User: The target is mycothiol-dependent maleylpyruvate isomerase metal-binding domain-containing protein.

Target sequence: MTAKDELLNAGAREHKAFHEALRGLNEEQMTEVWLGTWSVKDIVAHMSGWHREMGAALERIARGERPIPEGVRYDDVDAWNAGFAAAARDAKVADVLLEFDKSHASFMHVAATVSAERYQPGKTAYKIVDLNSAHHYKEHGDQIRAWRTTRGI

Starting minibinder: RRRDDDDDFDDEGNPEGQFFAVAAFLMSGASNALLMAYLEALESSGRASPFVRALLRLMRRTPGLSEEEQRRLIQELLRRYQDEFERRRRRRQ

Computed backbone of the complex, before any changes:
């Protein structure tokens, strides 16, 4: 099994595990603020935002282009994350979850089209896919599970 | 054709790629411990850019700060280095 296959398979497994971490939460619980200024809904929304942004960056790298387009700044991370959460402010929880599944599928599709040689250890494309799939889902899934334990929910 | 900048932005040693990866760590909400592990791997393999070395120094000198406070300092460093990358991009016409 190639490094690419392992990476994509881990993304699929952790996507499923993340949904399992949400099982049984109602809309009130999904919108309760507990992680700084964020709810579970905000966590999910920002992951979708990253799927869209990093999927585009991955395509640029695959074409031999700079991952950071002219005029785009990534030096205010909090503003980017706040923007992703704010864009979903009025969306219903069900719609945010639906967008997450769509953005996951779109991102993983882009990742699958990139040649296996770009997924060698140390390559930037490897980091982009890992950070925006398996690792991202596990990190936030673990946070959600810990919160639920603390709350007895 | 060859420049001082690495034209393979996917390469592990490419400074702009390293900058982008750090930004991605912060934007994804990845822990500072995970970020540190990435930076230390670059250092141990001899591929750490001046940006990565400066960032390692910053993070090693601030272990008493909260993750949020440390991330604010990291973002200030990102601002300086993105300005530098943009200046270099303009000079290489």
């Amino acid at each position: 099994m190639t490094a690419k296959d392992e990476l994509l398979n881990a993304g699929a497994r952790e996507h499923k595990a993340f949904h399992e971490a949400l099982r049984g939460l109602n809309e009130e619980q999904m919108t309760e603020v507990w992680l700084g200024t964020w709810s579970v809904k905000d966590i999910v929304a920002h992951m979708s935002g990253w799927h869209r942004e990093m999927g585009a960056a991955l395509e640029r790298i695959a074409r031999g282009e700079r991952p950071i387009p002219e005029g785009v700044r990534y030096d205010d991370v909090d503003a980017w994350n706040a923007g992703f959460a704010a864009a979903a402010r009025d969306a219903k929880v069900a719609d945010v979850l639906l967008e997450f599944d769509k953005s996951h599928a779109s991102f993983m599709h882009v990742a699958a089209t990139v040649s296996a040689e770009r997924y060698q250890p140390g390559k930037t494309a490897y980091k982009i896919v890992d950070l925006n799939s398996a690792h991202h889902y596990k990190e936030h899934g673990d946070q959600i599970r810990a919160w639920r334990t603390t709350r007895g929910i | 054709r060859r420049r001082d900048d690495d034209d393979d932005f996917d390469d592990e040693g490419n400074p702009e790629g390293q900058f982008f990866a750090v930004a991605a760590f912060l934007m994804s909400g990845a822990s500072n411990a995970l970020l540190m592990a990435y930076l230390e791997a670059l250092e141990s393999s001899g591929r750490a850019s001046p940006f990565v070395r400066a960032l390692l120094r910053l993070m090693r000198r601030t272990p008493g700060l909260s993750e949020e406070e440390q991330r604010r300092l990291i973002q200030e460093l990102l601002r300086r280095y993105q300005d530098e990358f943009e200046r270099r991009r303009r000079r290489r016409q």

All structures and outcomes here are computed predictions, with no experimental confirmation.

The binder's loop residue Asp10 forms a salt bridge with target Arg118 and hydrogen bonds with Thr124 and Ala125, while binder Glu12 touches target Gly122. Is D10Y/E12N predicted to be favourable or unfavourable for binding?

Reply: Neither; it looks neutral, so the starting sequence remains the working design. Tyr10 lies against target Leu58, Ile61, Val114, Arg118 and Ala125, while Asn12 only grazes the surface. New nonpolar contact may offset the lost polar bonds, and binder Asp8 takes over the salt bridge.

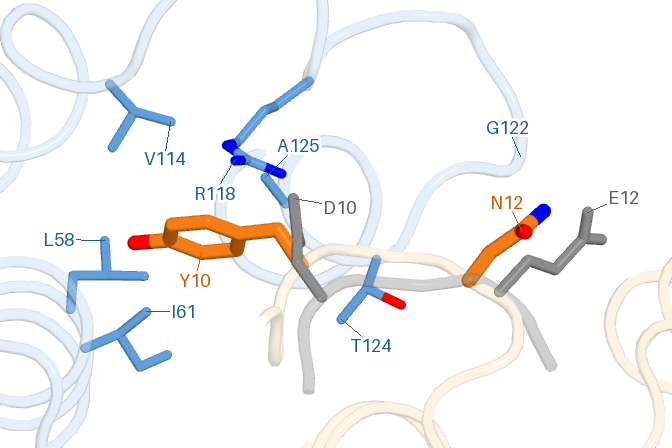
D10Y/E12N near target Leu58, Ile61 and Arg118, with old side chains gray, new ones orange and target residues blue. Dashes in these pictures mark polar contacts in a single prediction; the text follows the consensus of the predictions, so the two can differ.

User: Binder Asp8, in the same loop, just brushes target Arg118 and Lys123. Is D8W likely to strengthen binding?

Reply: No, it probably weakens it. Trp8 reaches target Arg66, Pro67 and Ile68, but binder Asp10 loses contact with target Ile61 and some hydrogen bonding to Thr124. The large ring may pull the loop out of position.

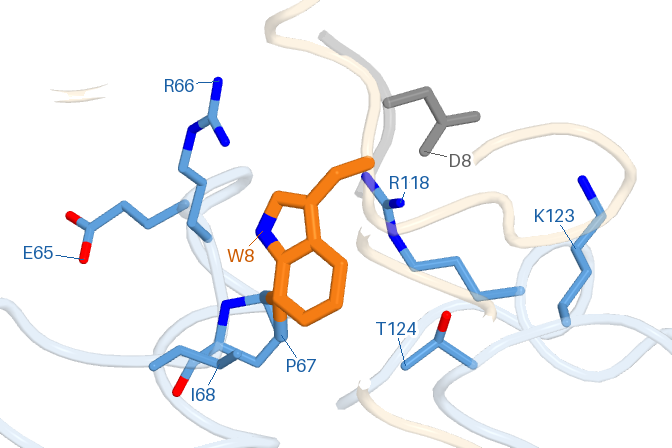
D8W with target Arg66, Pro67, Ile68 and Arg118.

User: Binder Ser28, in helix 1, hydrogen-bonds through its backbone to target His136 and His140. Binder Gln82, in helix 4, bonds to the backbone of target Val72 and Tyr74. Does changing both along with Asp10, as D10A/S28A/Q82N, enhance binding?

Reply: No, it reduces predicted binding. Ala10 merely touches target Arg118, Ala28 meets Leu131 and His136, and the shorter Asn82 keeps only its contact with Arg73. Lost polar bonds probably explain the drop, though no single substitution can be blamed.

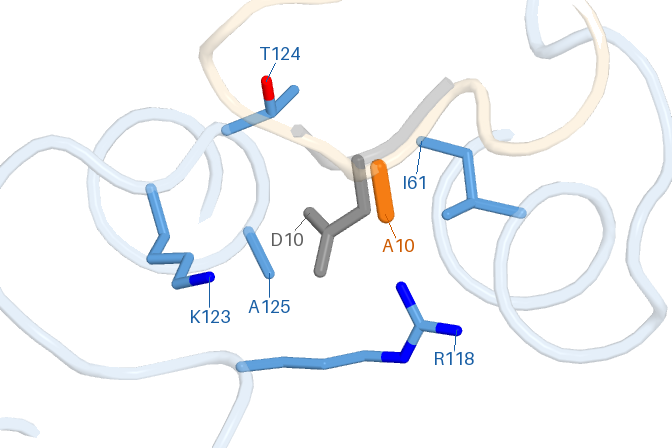
D10A with target Arg118, Thr124 and Ala125.

User: Binder Phe25 rests on target Leu131, and binder Arg89 sits near target Arg66 while bonding to the Ile68 backbone. With Gln82 also changed, is F25Y/Q82D/R89D favourable or unfavourable?

Reply: Strongly unfavourable in the prediction. Tyr25 keeps the Leu131 contact. Asp82 trades its backbone partners for a salt bridge with target Arg73, but lies near target Asp75, while Asp89 approaches target Glu70. Charge repulsion and lost hydrogen bonds plausibly outweigh the new bridge.

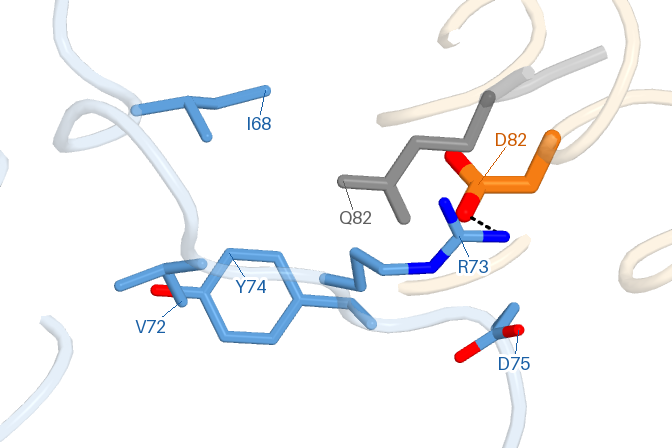
Q82D with target Val72, Arg73, Tyr74 and Asp75.

User: Binder Glu12 touches target Gly122, and binder Ser28 lies against target His136. Is E12Y/S28K likely to strengthen binding?

Reply: No, it probably weakens it greatly. The binder cannot be placed reliably, so its new contacts are unknown. A long, charged lysine may fit poorly beside the histidines, but Tyr12 could also be responsible.

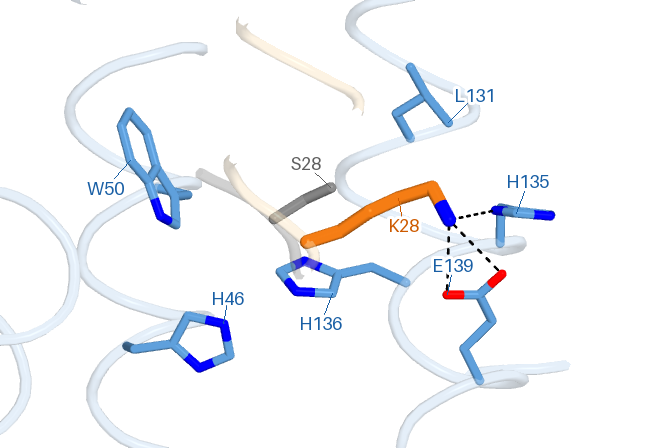
S28K with target His46, Trp50, His135 and His136.

User: Binder Tyr38, in helix 2, leans on target Lys127. Does the Y38E variant enhance binding?

Reply: Yes, it enhances predicted binding and becomes the working design. Glu38 hardly reaches Lys127, so direct contact does not explain the gain. Attraction between their opposite charges may contribute.

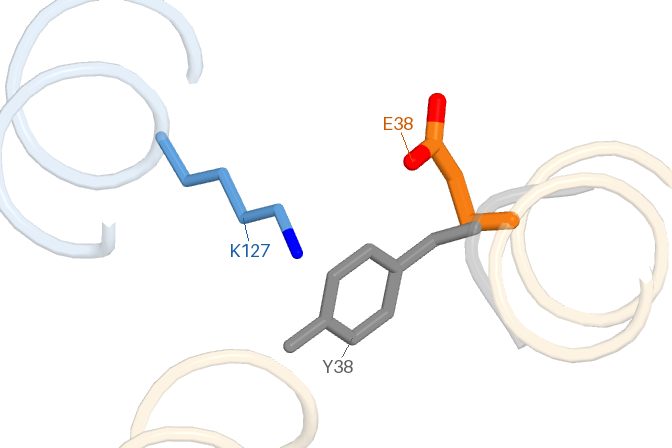
Y38E with target Lys127.

User: Binder Phe25 contacts target Leu131, binder Leu34 grazes target His135, and binder Leu78 meets target Asp75. Is F25Y/L34E/L78M favourable or unfavourable?

Reply: Favourable, as modelled, and all three join the working design. Tyr25 and Met78 keep the same partners, while Glu34, in helix 2, gains a hydrogen bond to His135 despite the nearby negative charge of target Glu139. That bond could help, but its effect is not isolated.

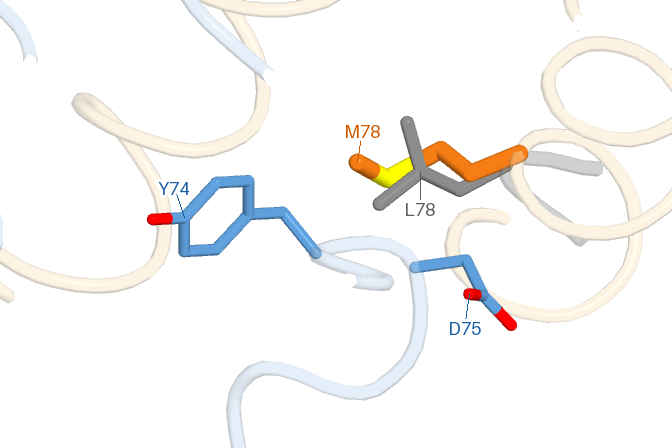
L78M with target Tyr74 and Asp75.

User: The binder's loop residue Ser31 has no consistent target contact. Is S31P likely to strengthen binding?

Reply: No, it is probably neutral, and Ser31 stays. Pro31 only skims target Glu139, so stiffening this peripheral position seems to offer little.

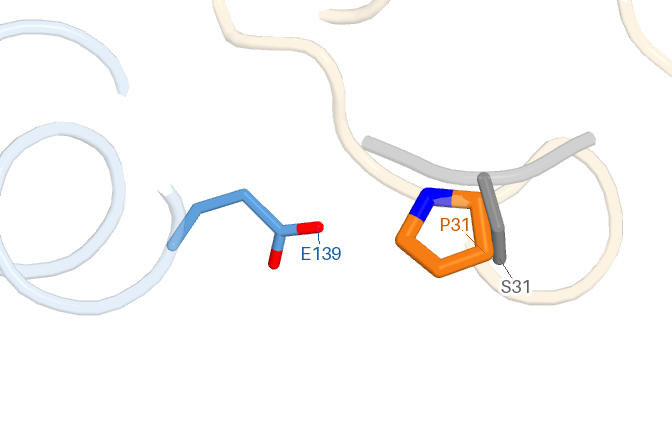
S31P with target Glu139.

User: Binder Phe9 lies along target Glu65, Arg66 and Pro67, with a backbone hydrogen bond to Thr124. Binder Ser28 now touches target Leu131 and His136. Does F9W/S28A enhance binding?

Reply: No, it is predicted to reduce binding. Trp9 extends to target Ile61 and Arg118, but the backbone bond disappears, and neighbouring binder Asp10 loses some hydrogen bonds. Ala28 keeps His136 and loses Leu131. Either the loop's adjustment or the loss of serine could be the cost.

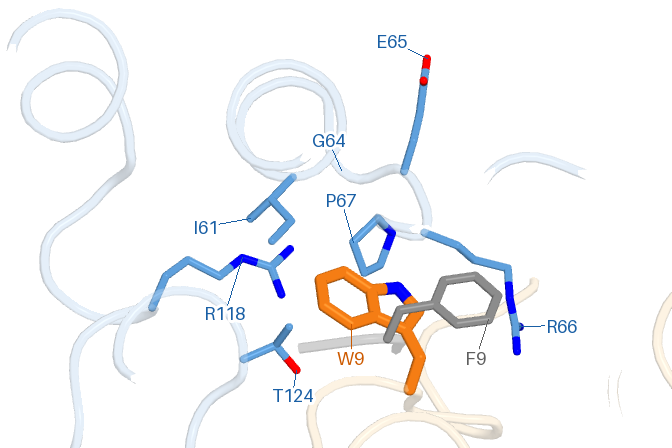
F9W with target Ile61, Pro67, Arg118 and Thr124.

User: Binder Phe20, in helix 1, nestles among target Met54, Ala57, Pro67, Ile68, Tyr74 and Ile128. Binder Gly29 brushes target Glu139. Is F20I/G29R favourable or unfavourable?

Reply: Neither; the prediction looks neutral, and the pair is dropped. Ile20 loses Met54 and Ala57 but keeps the rest, while Arg29 scarcely engages Glu139. A smaller hydrophobic residue may suffice here, perhaps helped by binder Phe19 now reaching target Tyr74 and Asp75.

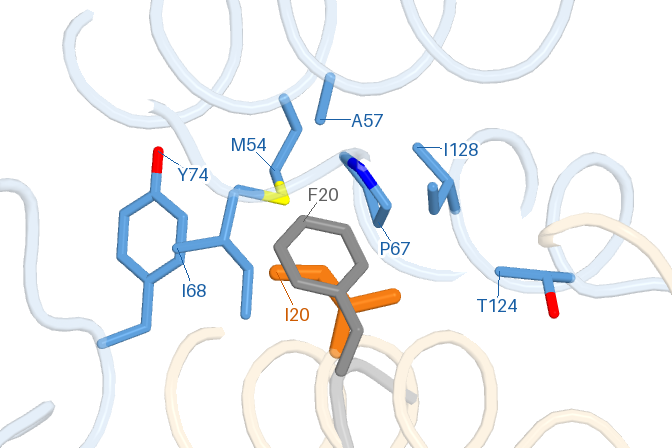
F20I with target Met54, Pro67, Ile68, Tyr74 and Ile128.

User: Binder Phe9 still covers the target loop from Glu65 to Pro67. Is F9A likely to strengthen binding?

Reply: No, it is probably neutral, so Phe9 stays. Ala9 retains the Pro67 contact and the backbone bond to target Thr124, suggesting that the ring is dispensable in this setting.

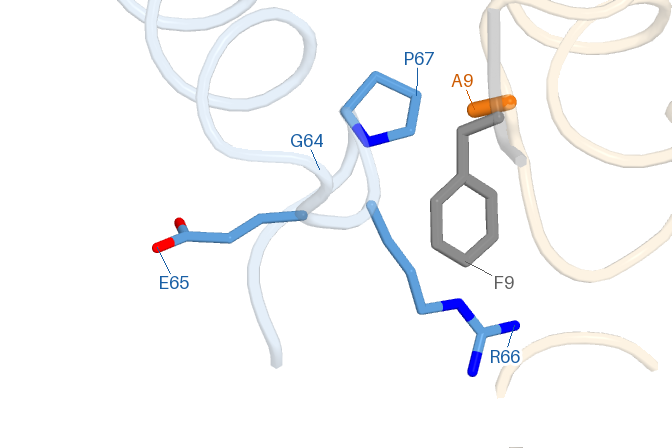
F9A with target Glu65, Arg66 and Pro67.

User: Binder Ala24, in helix 1, makes only faint contact with target Leu131, and binder Phe9 sits as before. Does F9W/A24L enhance binding?

Reply: Yes, it enhances computed binding, and both enter the working design. Trp9 again adds target Ile61 and Arg118. Leu24 reaches target Lys127 and Ile128, and binder Ala21 also gains contact with Lys127. Leucine plausibly fills space that alanine leaves empty. Since F9W fares worse when paired with S28A, the accompanying substitution seems to matter, but neither of the present pair is tested alone.

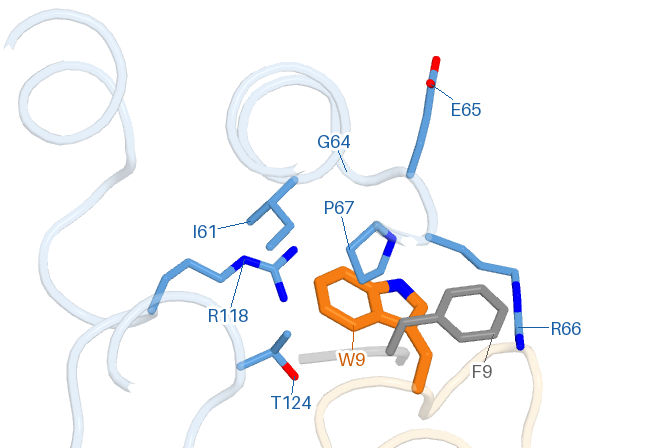
F9W with target Ile61, Glu65, Arg66, Pro67 and Arg118.

User: Binder Ala21 now touches target Lys127, and binder Ser28 touches target Leu131. Is A21V/S28A favourable or unfavourable?

Reply: Neither; predicted binding is about the same, and the working design stands. Val21 keeps Lys127, Ala28 adds target His136, and binder Tyr25 gains a hydrogen bond to Lys127. These extra contacts bring no clear benefit, though the serine hydroxyl appears inessential here.

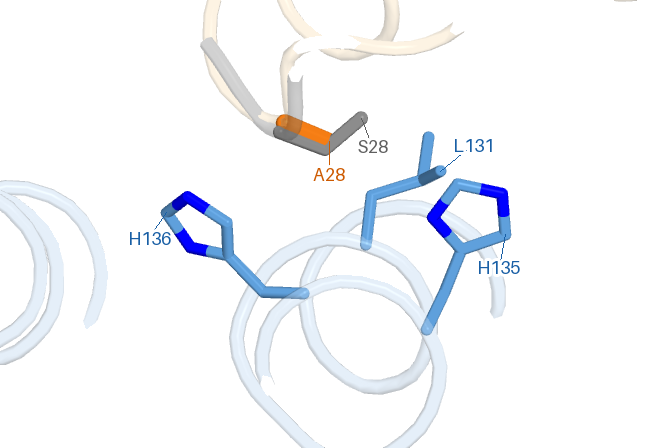
S28A with target Leu131, His135 and His136.

User: Binder Trp9 spans target Ile61, Arg118 and the Glu65 to Pro67 loop, while binder Arg89 sits near the like charge of target Arg66. Is W9Y/R89L likely to strengthen binding?

Reply: No, it is probably neutral, and neither is kept. Tyr9 gives up Ile61 and Arg118 but restores the backbone bond to target Thr124, and binder Asp10 regains earlier bonds. Leu89 meets Arg66 without repulsion. The gains and losses may cancel.

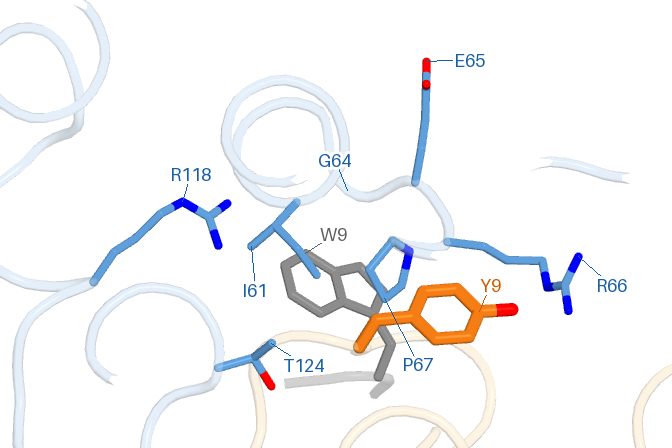
W9Y with target Ile61, Arg66, Arg118 and Thr124.

User: Binder Tyr25, in helix 1, rests against target Leu131. Does the Y25I variant enhance binding?

Reply: No, it is expected to reduce binding, so Tyr25 stays. Ile25 hardly reaches Leu131. The binder also loses Glu34's hydrogen bond to target His135, Glu38's salt bridge with target Lys127 and Arg71's packing against target Asp78. The aromatic ring may help seat the surrounding helices in a way that branched isoleucine cannot.

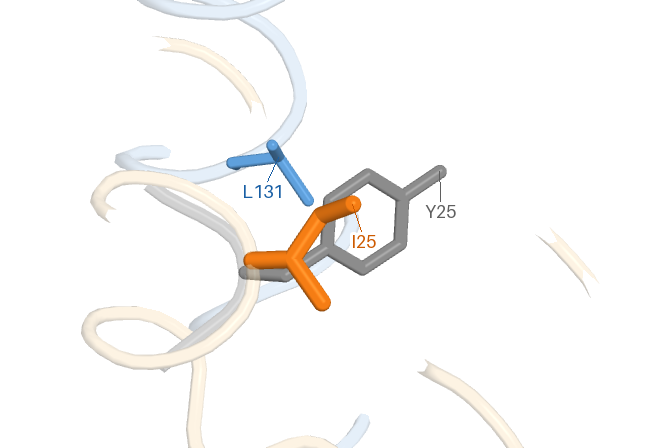
Y25I with target Leu131.

User: Which design is best overall, and what does this target want from a binder?

Reply: The best carries F9W/A24L/F25Y/L34E/Y38E/L78M, and its predicted binding is far better than that of the starting design.

Final sequence: RRRDDDDDWDDEGNPEGQFFAVALYLMSGASNAELMAELEALESSGRASPFVRALLRLMRRTPGLSEEEQRRLIQELMRRYQDEFERRRRRRQ

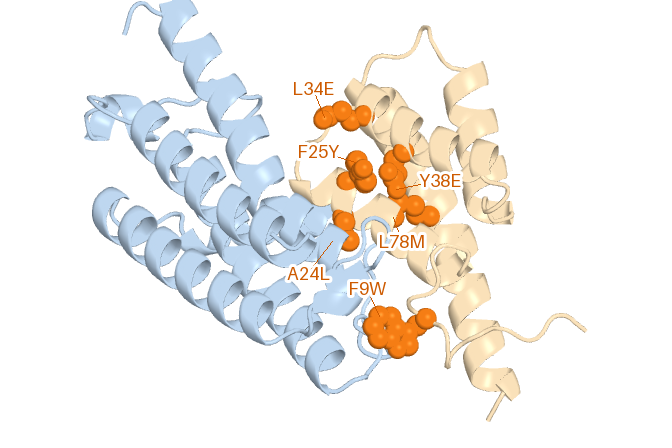
The final complex, with the target pale blue, the binder pale orange and side chains that differ from the start as orange spheres.

The predictions favour a hydrophobic face on binder helix 1: Phe20, or possibly isoleucine, in the patch around target Ile68 and Tyr74, Leu24 against target Lys127 and Ile128, and an aromatic residue at 25 against target Leu131. Binder Met27, never varied, meets target Trp50. On helix 2, they favour glutamate at 38 near target Lys127, and possibly at 34 beside His135.

Polar contacts flank this face. Binder Asp10 pairs with target Arg118, while binder Gln75, Arg79, Gln82 and Asp83 engage the target from Val72 to Asp78. Binder position 9 accepts small or aromatic side chains, and 28 seems safest kept small.

The predictions argue against tryptophan at 8 and isoleucine at 25. Less certainly, because the evidence comes from combined substitutions, they disfavour lysine at 28, aspartates at 82 and 89 beside the target's acidic residues, and removing polar bonds at 10 and 82 without compensating contact.